# Tuning a nanobody against a DUF3006 protein

The target is a DUF3006 domain-containing protein from Clostridium thermobutyricum. Its binding site combines a helical surface rich in nonpolar side chains with neighbouring strands and loops that mix nonpolar and charged residues. The binder is a 121-residue nanobody.

Target sequence: MIEKNRDLYIMDRKEKDTFILENKYGKFIEVNSKFVFDNIKEGDVLAKINGRYYLDKAETENRRKIIENSVEGMWVDE

Starting binder: DVQLQESGGGSVQAGGSLTLSCTASGLDSPIVLRGWYRQAPGKERELIATIFGGGSKKYKDSVQGRFIITRDNTGDNTKSTVTLQMNRLKPEDTAVYYCNTILLPGGRTTWGQGTRVTVSS

This is the structural model for those sequences.
């Protein structure tokens, strides 16, 4: 089975009626909230389908696990 | 394929500063994290600084307050560069420094070749 190429974004923050998303180049884009579906929180991974953005639960959980595994233990936030 | 190019290593006296750069190209998915590791002679490679896709940062205790990881938000849309500003360097900071990138989906990891930093007393 060939895995479909997903158009993924990471939610950075919401400002009024605008979501600030990070694209694959690490650059921020602005998306009007009317095109963003589901209850989206900071750090969630979104999939863009036909101009609309939806929560990607699987990749959101994968990202959380990667971060937790990478920083387990002796870290100081800044 | 994602490729990483490190630069900025060299020799400096204790108390000095160096800036390392790591440029990722060939990106095809959002970056989960960018990390700086180091490996001193006779020791295991250790993670010392991380910047996440959302911009938050974490540091190992031994470098916190002296090292600053930053992400370049300007420049070429097809590349992603992070820097590590290393201040108040100590002889124990002597190591080969590596950057890595972890991407979605599935956490694909790419490593740089490493750049040597030598801090003399």
């Amino acid at each position: 089975m060939i895995e479909k190429n997903r158009d993924l974004y990471i939610m950075d923050r919401k400002e009024k009626d605008t979501f600030i998303l990070e694209n694959k180049y690490g650059k921020f884009i602005e998306v009007n909230s009317k095109f963003v579906f589901d209850n989206i929180k900071e750090g969630d991974v979104l999939a863009k389908i036909n101009g609309r953005y939806y929560l990607d639960k699987a990749e959101t959980e994968n990202r959380r696990k990667i971060i937790e595994n990478s920083v387990e233990g002796m870290w100081v936030d800044e | 394929d994602v490729q990483l190019q490190e630069s900025g290593g060299g020799s400096v006296q204790a108390g000095g500063s160096l800036t390392l750069s790591c440029t990722a190209s060939g990106l095809d998915s959002p970056i989960v994290l960018r990390g700086w590791y180091r490996q001193a002679p006779g020791k295991e490679r250790e993670l010392i600084a991380t910047i996440f896709g959302g911009g938050s940062k974490k540091y190992k205790d031994s470098v916190q307050g002296r090292f600053i990881i930053t992400r370049d938000n300007t420049g070429d849309n097809t590349k992603s560069t992070v820097t590590l500003q290393m201040n108040r360097l100590k002889p124990e900071d002597t190591a080969v420094y590596y950057c890595n990138t972890i991407l979605l989906p599935g956490g694909r990891t790419t490593w740089g070749q490493g750049t040597r930093v030598t801090v003399s007393s």

All structures and outcomes here are computed predictions, not laboratory measurements. Numbering is sequential along each chain and follows no antibody scheme.

At the start, binder V32 in CDR1 rests against target R63, I66 and I67, while binder P30 meets target L8, I10 and K24. CDR2 and CDR3 add contacts, and framework R71 forms a salt bridge with target E22. Each trial modifies the incumbent, the best design so far, and is compared with it.

## Trial 1: G106E

Briefly, what does G106E do to binding?

Result: No predicted effect. In CDR3, glycine only grazes target E59 and N62, whereas glutamate makes a backbone hydrogen bond with E59. Contacts around target W75 are both gained and lost, with no net advantage. The incumbent stays.

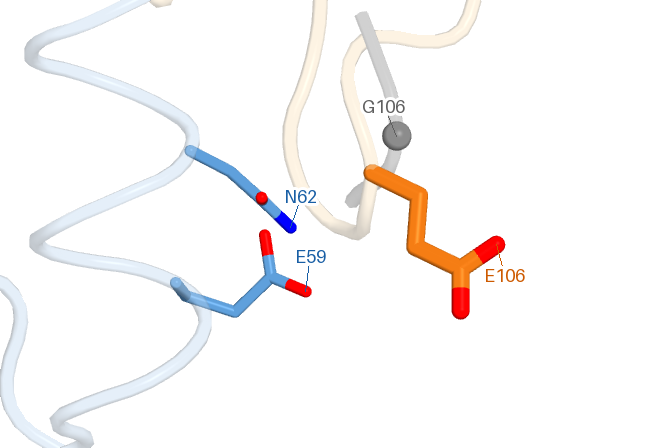
G106E beside target E59 and N62, with the old side chain gray, the new one orange and target residues blue. Here and below, any dashes link polar atoms that lie close in one sampled model; the text goes by what most predictions agree on, which may be fewer bonds.

## Trial 2: V32I

If the incumbent acquires V32I, which way does binding move?

Result: Probably nowhere; the prediction stays flat. Isoleucine meets the same target R63, I66 and I67 as valine, suggesting that either branched nonpolar residue suits this patch. Binder L47 and K60 lose contact with target W75. Valine stays.

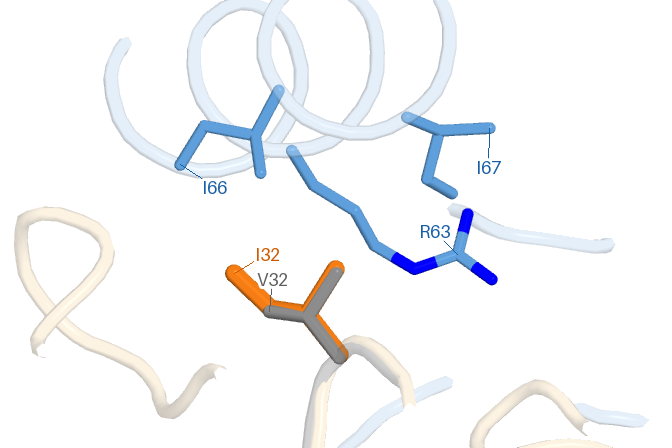
V32I against target R63, I66 and I67.

## Trial 3: D28F

Were the binder to carry D28F, how would it fare?

Result: Likely worse than the incumbent. The CDR1 aspartate only brushes target K24, and the variant cannot be placed reliably on the target. Losing a negative charge near lysine may matter, but there are no dependable new contacts to explain the result. Aspartate stays.

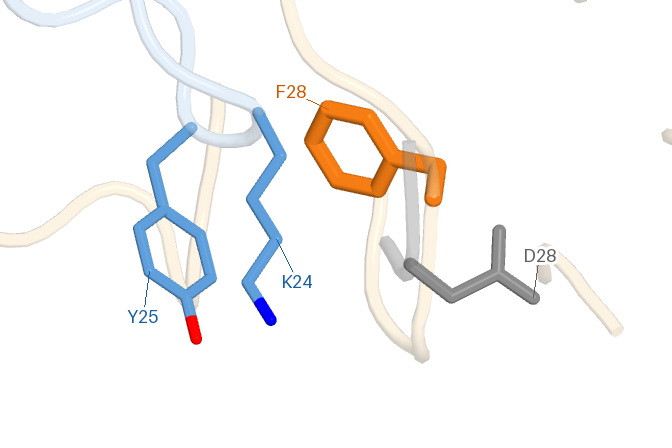
D28F laid onto the earlier design's pose, near target K24 and Y25.

## Trial 4: L33S

Does L33S disrupt association with the target?

Result: No, predicted association is unaffected. Leucine in CDR1 lightly touches target I66 and S70, and the smaller, polar serine holds no lasting contact. Gains and losses elsewhere, mostly around target W75, appear to balance. The replacement is not kept.

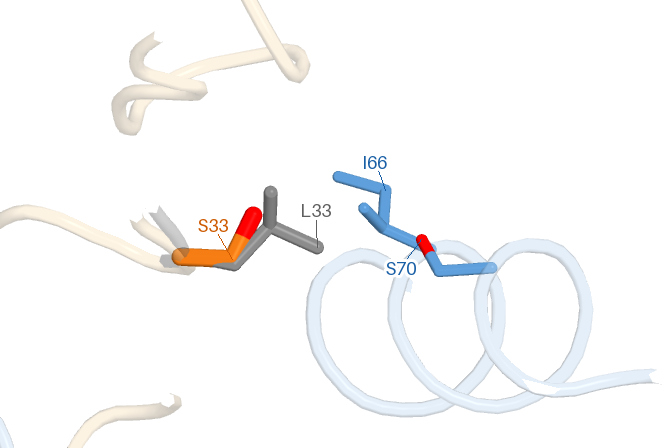
L33S near target I66 and S70.

## Trial 5: G54L

How does G54L rate as a modification to binding?

Result: Beneficial, by prediction. Glycine in CDR2 scarcely reaches target D12 and E22, while leucine settles against D12 and E42. These partners are acidic, so the gain may come from filling space or restraining a flexible loop more than from nonpolar matching. Binder K58 also gains target M74, as binder L47 and K60 lose W75. G54L is carried forward.

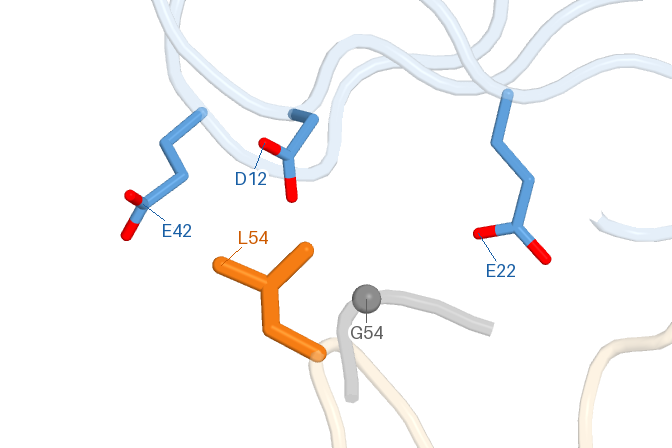
G54L among target D12, E22 and E42.

## Trial 6: R108S

What is the predicted binding consequence of R108S?

Result: Decline. Neither arginine nor serine at this CDR3 position touches the target consistently, so the contacts do not explain the loss. Arginine stays.

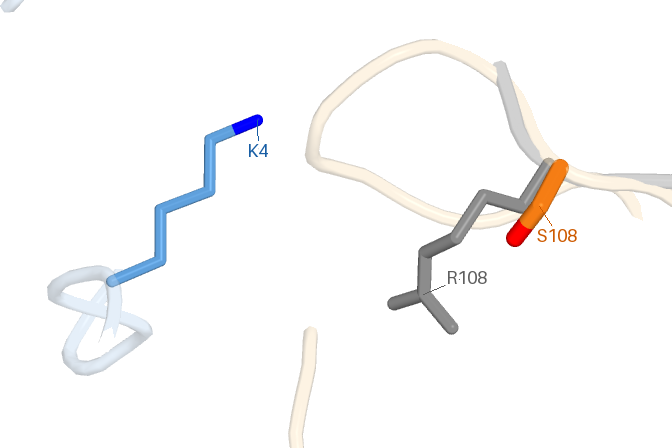
R108S with target K4.

## Trial 7: S29D

In short, how does S29D affect binding?

Result: It impairs predicted binding. Serine in CDR1 skims target L8 and K24, and aspartate skims R6 and K24. Despite these positive neighbours, the acid forms no salt bridge, and such faint contacts leave the decline unexplained. Serine stays.

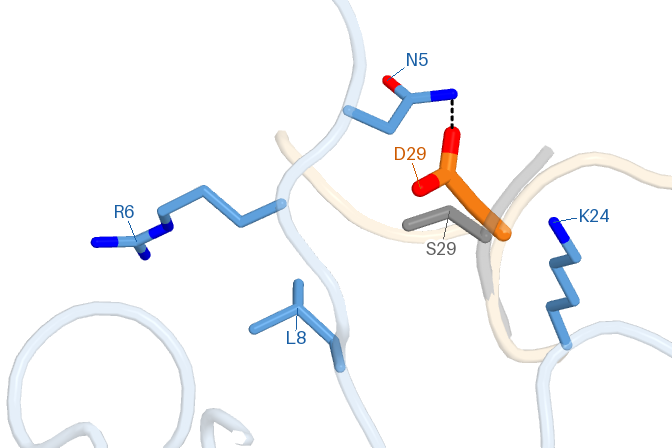
S29D near target N5, R6, L8 and K24.

## Trial 8: L104R

Suppose the incumbent takes on L104R: where does binding go?

Result: Sharply downward, in the prediction. Leucine in CDR3 nestles against target I10, V45 and E59, but arginine merely grazes I66, and the binder shifts. Contacts from binder L54, K58 and P105 are lost, although K60 regains target W75. A long, charged side chain probably cannot use the nonpolar surface of I10 and V45. Leucine stays.

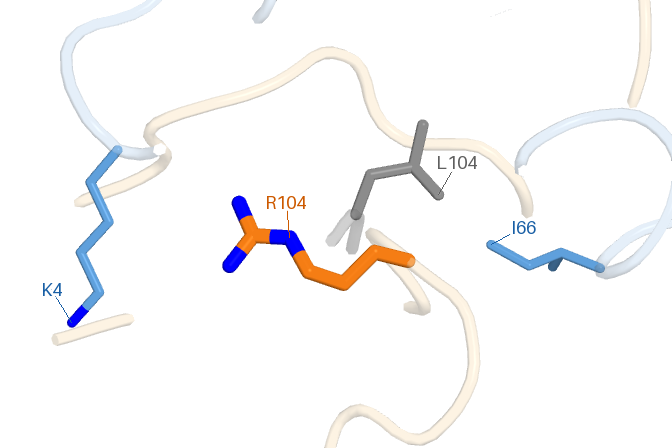
L104R with target K4 and I66, the old binder laid onto the new pose.

## Trial 9: V32Y+I102L

How would a binder carrying V32Y+I102L compare with the incumbent?

Result: Likely far worse. Tyrosine keeps target R63 and I66 and adds hydrogen bonds with E59 and, through backbone, R63, but loses valine's contact with I67. In CDR3, I102 rests on target I66, whereas leucine only brushes I66 and S70. Binder L33 picks up target I67, while binder F52, L104 and P105 lose contacts. The bulky ring may unsettle the fit, but neither replacement is tested alone. Both are dropped.

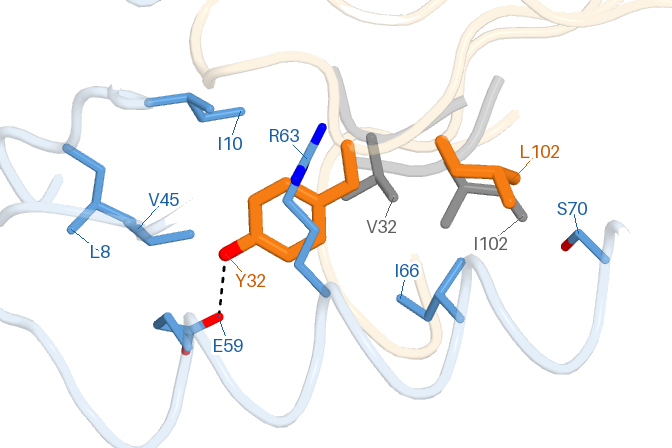
V32Y+I102L with target residues including V45, E59, R63, I66 and S70.

## Trial 10: L27F

Does L27F disturb the binder's association with the target?

Result: Yes, modelled association is disrupted. Leucine in CDR1 lies against target Y25, and phenylalanine reaches both Y25 and K24. The broader contact does not explain the loss, though a rigid ring may fit this loop less comfortably. Leucine stays.

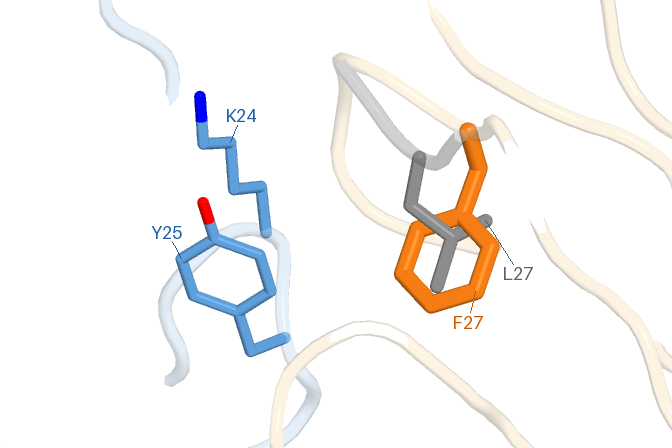
L27F beside target K24 and Y25.

## Trial 11: L54E

What rating does L54E earn for binding?

Result: Neutral, as computed. Glutamate gives up leucine's close fit with target D12 and E42 and barely reaches D12. Elsewhere, binder Y59 meets target D77, and binder T74 gains a backbone hydrogen bond with target K27. These may compensate, or position 54 may simply favor having a side chain. The incumbent keeps leucine.

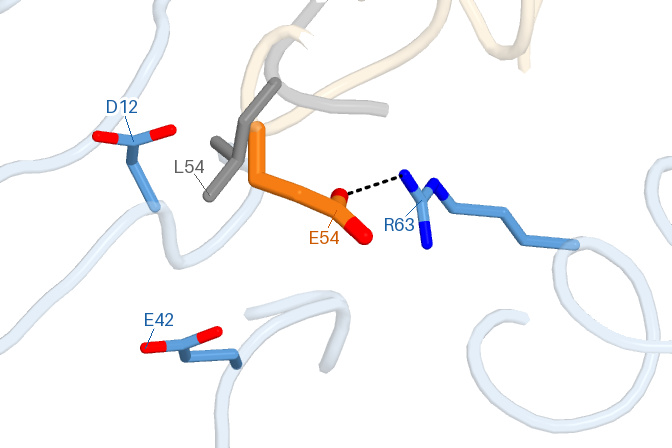
L54E near target D12, E42 and R63.

## Trial 12: R108I

Which verdict describes the expected effect of R108I on binding?

Result: Decline. Like arginine, isoleucine has no stable target contact. With both a polar and a nonpolar replacement faring worse, arginine may contribute indirectly, through charge or CDR3 shape. It stays.

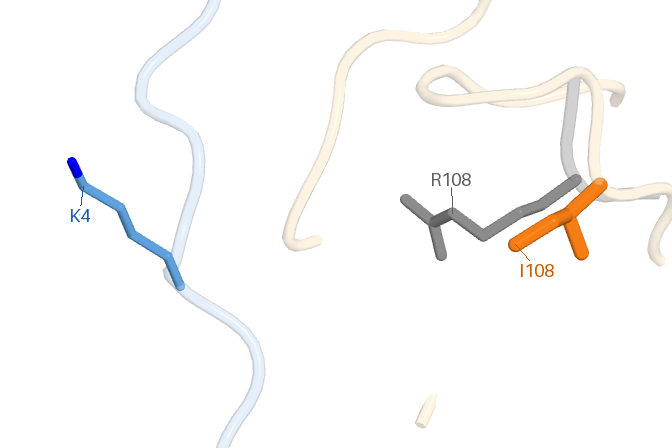
R108I with target K4.

## Trial 13: P105E

Briefly, what does P105E mean for binding?

Result: It improves predicted binding. Proline in CDR3 touches target L8 and E59, while glutamate has no persistent partner. Binder I102 loses target I66, and binder G106 loses a backbone hydrogen bond with E59. In CDR1, however, backbone hydrogen bonds now link binder G26 to target Y25, and binder L27 to target K24 and Y25. The benefit seems indirect, perhaps because removing a rigid proline lets the binder resettle. P105E joins G54L in the incumbent.

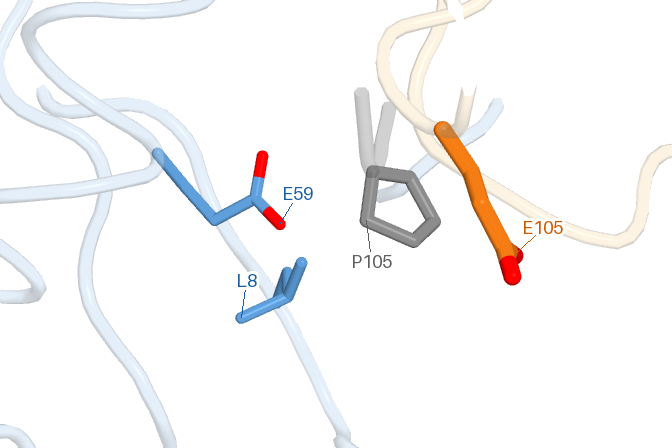
P105E near target L8 and E59.

## Trial 14: G53Q

If G53Q enters the incumbent, which direction does binding take?

Result: Downward, by prediction. Glycine in CDR2 hardly touches target E22 and R63. Glutamine presses against I10 and E22 and hydrogen-bonds to E22, but the CDR1 backbone bonds with target K24 and Y25 disappear. The local gain plausibly costs a better arrangement elsewhere. Glycine stays.

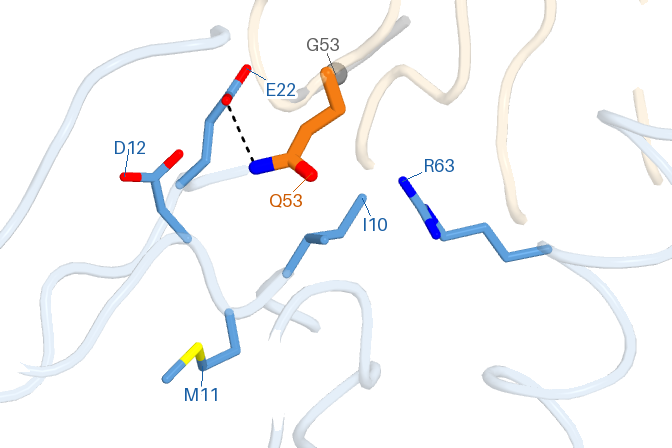
G53Q among target I10, M11, D12, E22 and R63.

## Trial 15: R34M+T109Q

Were the binder to carry R34M+T109Q, how would it do against the target?

Result: Likely better than the incumbent. Neither position 34 in CDR1 nor 109 in CDR3 holds a target contact before or after, yet the binder shifts. Binder S29 gains a backbone-to-backbone hydrogen bond with target K24, binder P30 meets target N23, and binder I31 makes a backbone hydrogen bond with target E22. These replace the bonds from binder G26 and L27. The effect appears indirect and cannot be assigned to either replacement alone. Both are carried forward.

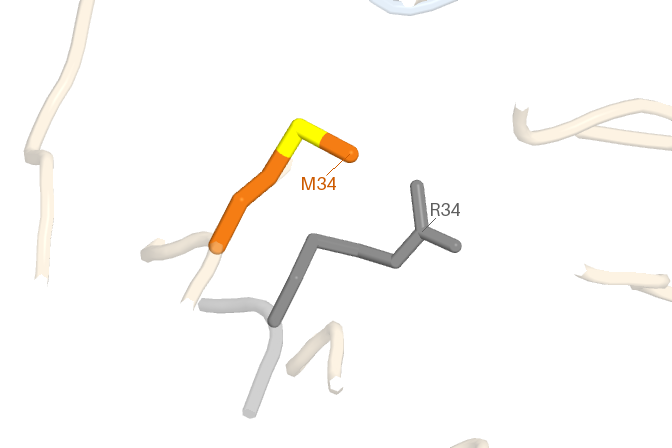
R34M, with no target residue close enough to be drawn.

## Trial 16: S29Y

Does S29Y disrupt association?

Result: Yes, predicted association suffers. Tyrosine trades serine's backbone bond with target K24 for contact with L8. Binder P30 also reaches L8, while binder S80 loses its fit against target G26. Since aspartate also fares worse here, this position may favor a small, neutral residue. Serine stays.

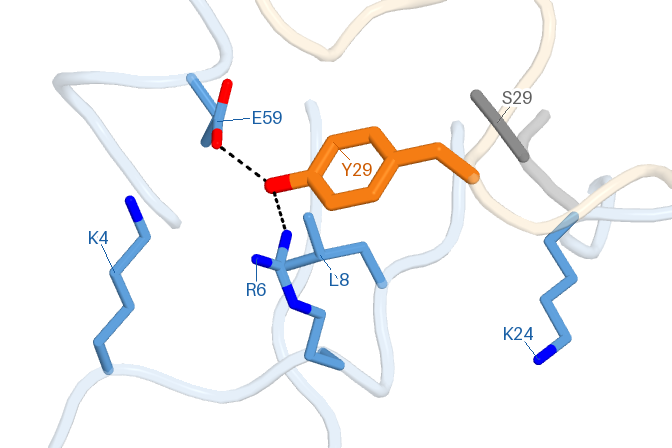
S29Y with target K4, R6, L8, K24 and E59.

## The resulting design

The best design carries R34M+G54L+P105E+T109Q. It is predicted to bind far better than the start, and its interface is modelled with confidence.

Final binder: DVQLQESGGGSVQAGGSLTLSCTASGLDSPIVLMGWYRQAPGKERELIATIFGLGSKKYKDSVQGRFIITRDNTGDNTKSTVTLQMNRLKPEDTAVYYCNTILLEGGRQTWGQGTRVTVSS

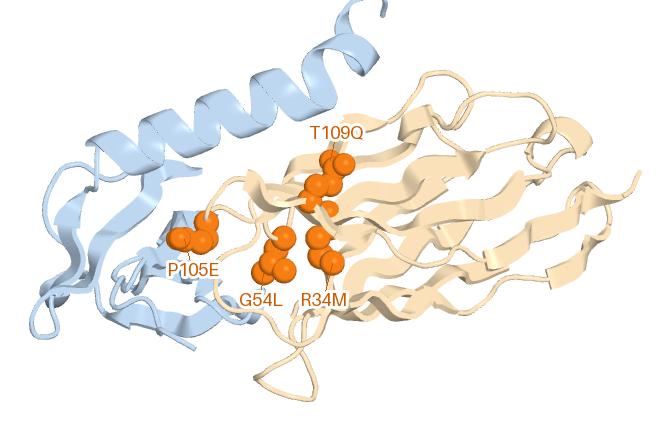
The whole final complex, with the target pale blue, the binder pale orange and side chains that differ from the start as orange spheres.

## What this target wants from a binder

The predictions favor nonpolar side chains over the target's helices and adjoining strands. Binder V32 covers target R63, I66 and I67, and isoleucine serves about as well. Binder L104 meets target L8, V45 and R63. Binder L33, L47, F52 and K58 extend the interface across target I67, V71 and W75.

Along target E22 to F28, the models favor backbone hydrogen bonds, involving binder S29, I31 and framework residues between N73 and S80, alongside the salt bridge from binder R71 to target E22. Binder L27 and P30 add close contact. Among the residues tried, the binder does best with leucine at 27, serine at 29 and glycine at 53, while 54 accepts leucine or glutamate. Despite little direct contact, binder D28, E105, R108 and the pair M34 and Q109 are also favored.

The predictions argue most strongly against arginine at binder position 104 and the V32Y+I102L combination. They also disfavor the aromatic replacements tried at 27, 28 and 29, aspartate at 29 and glutamine at 53, even where a larger side chain adds contact.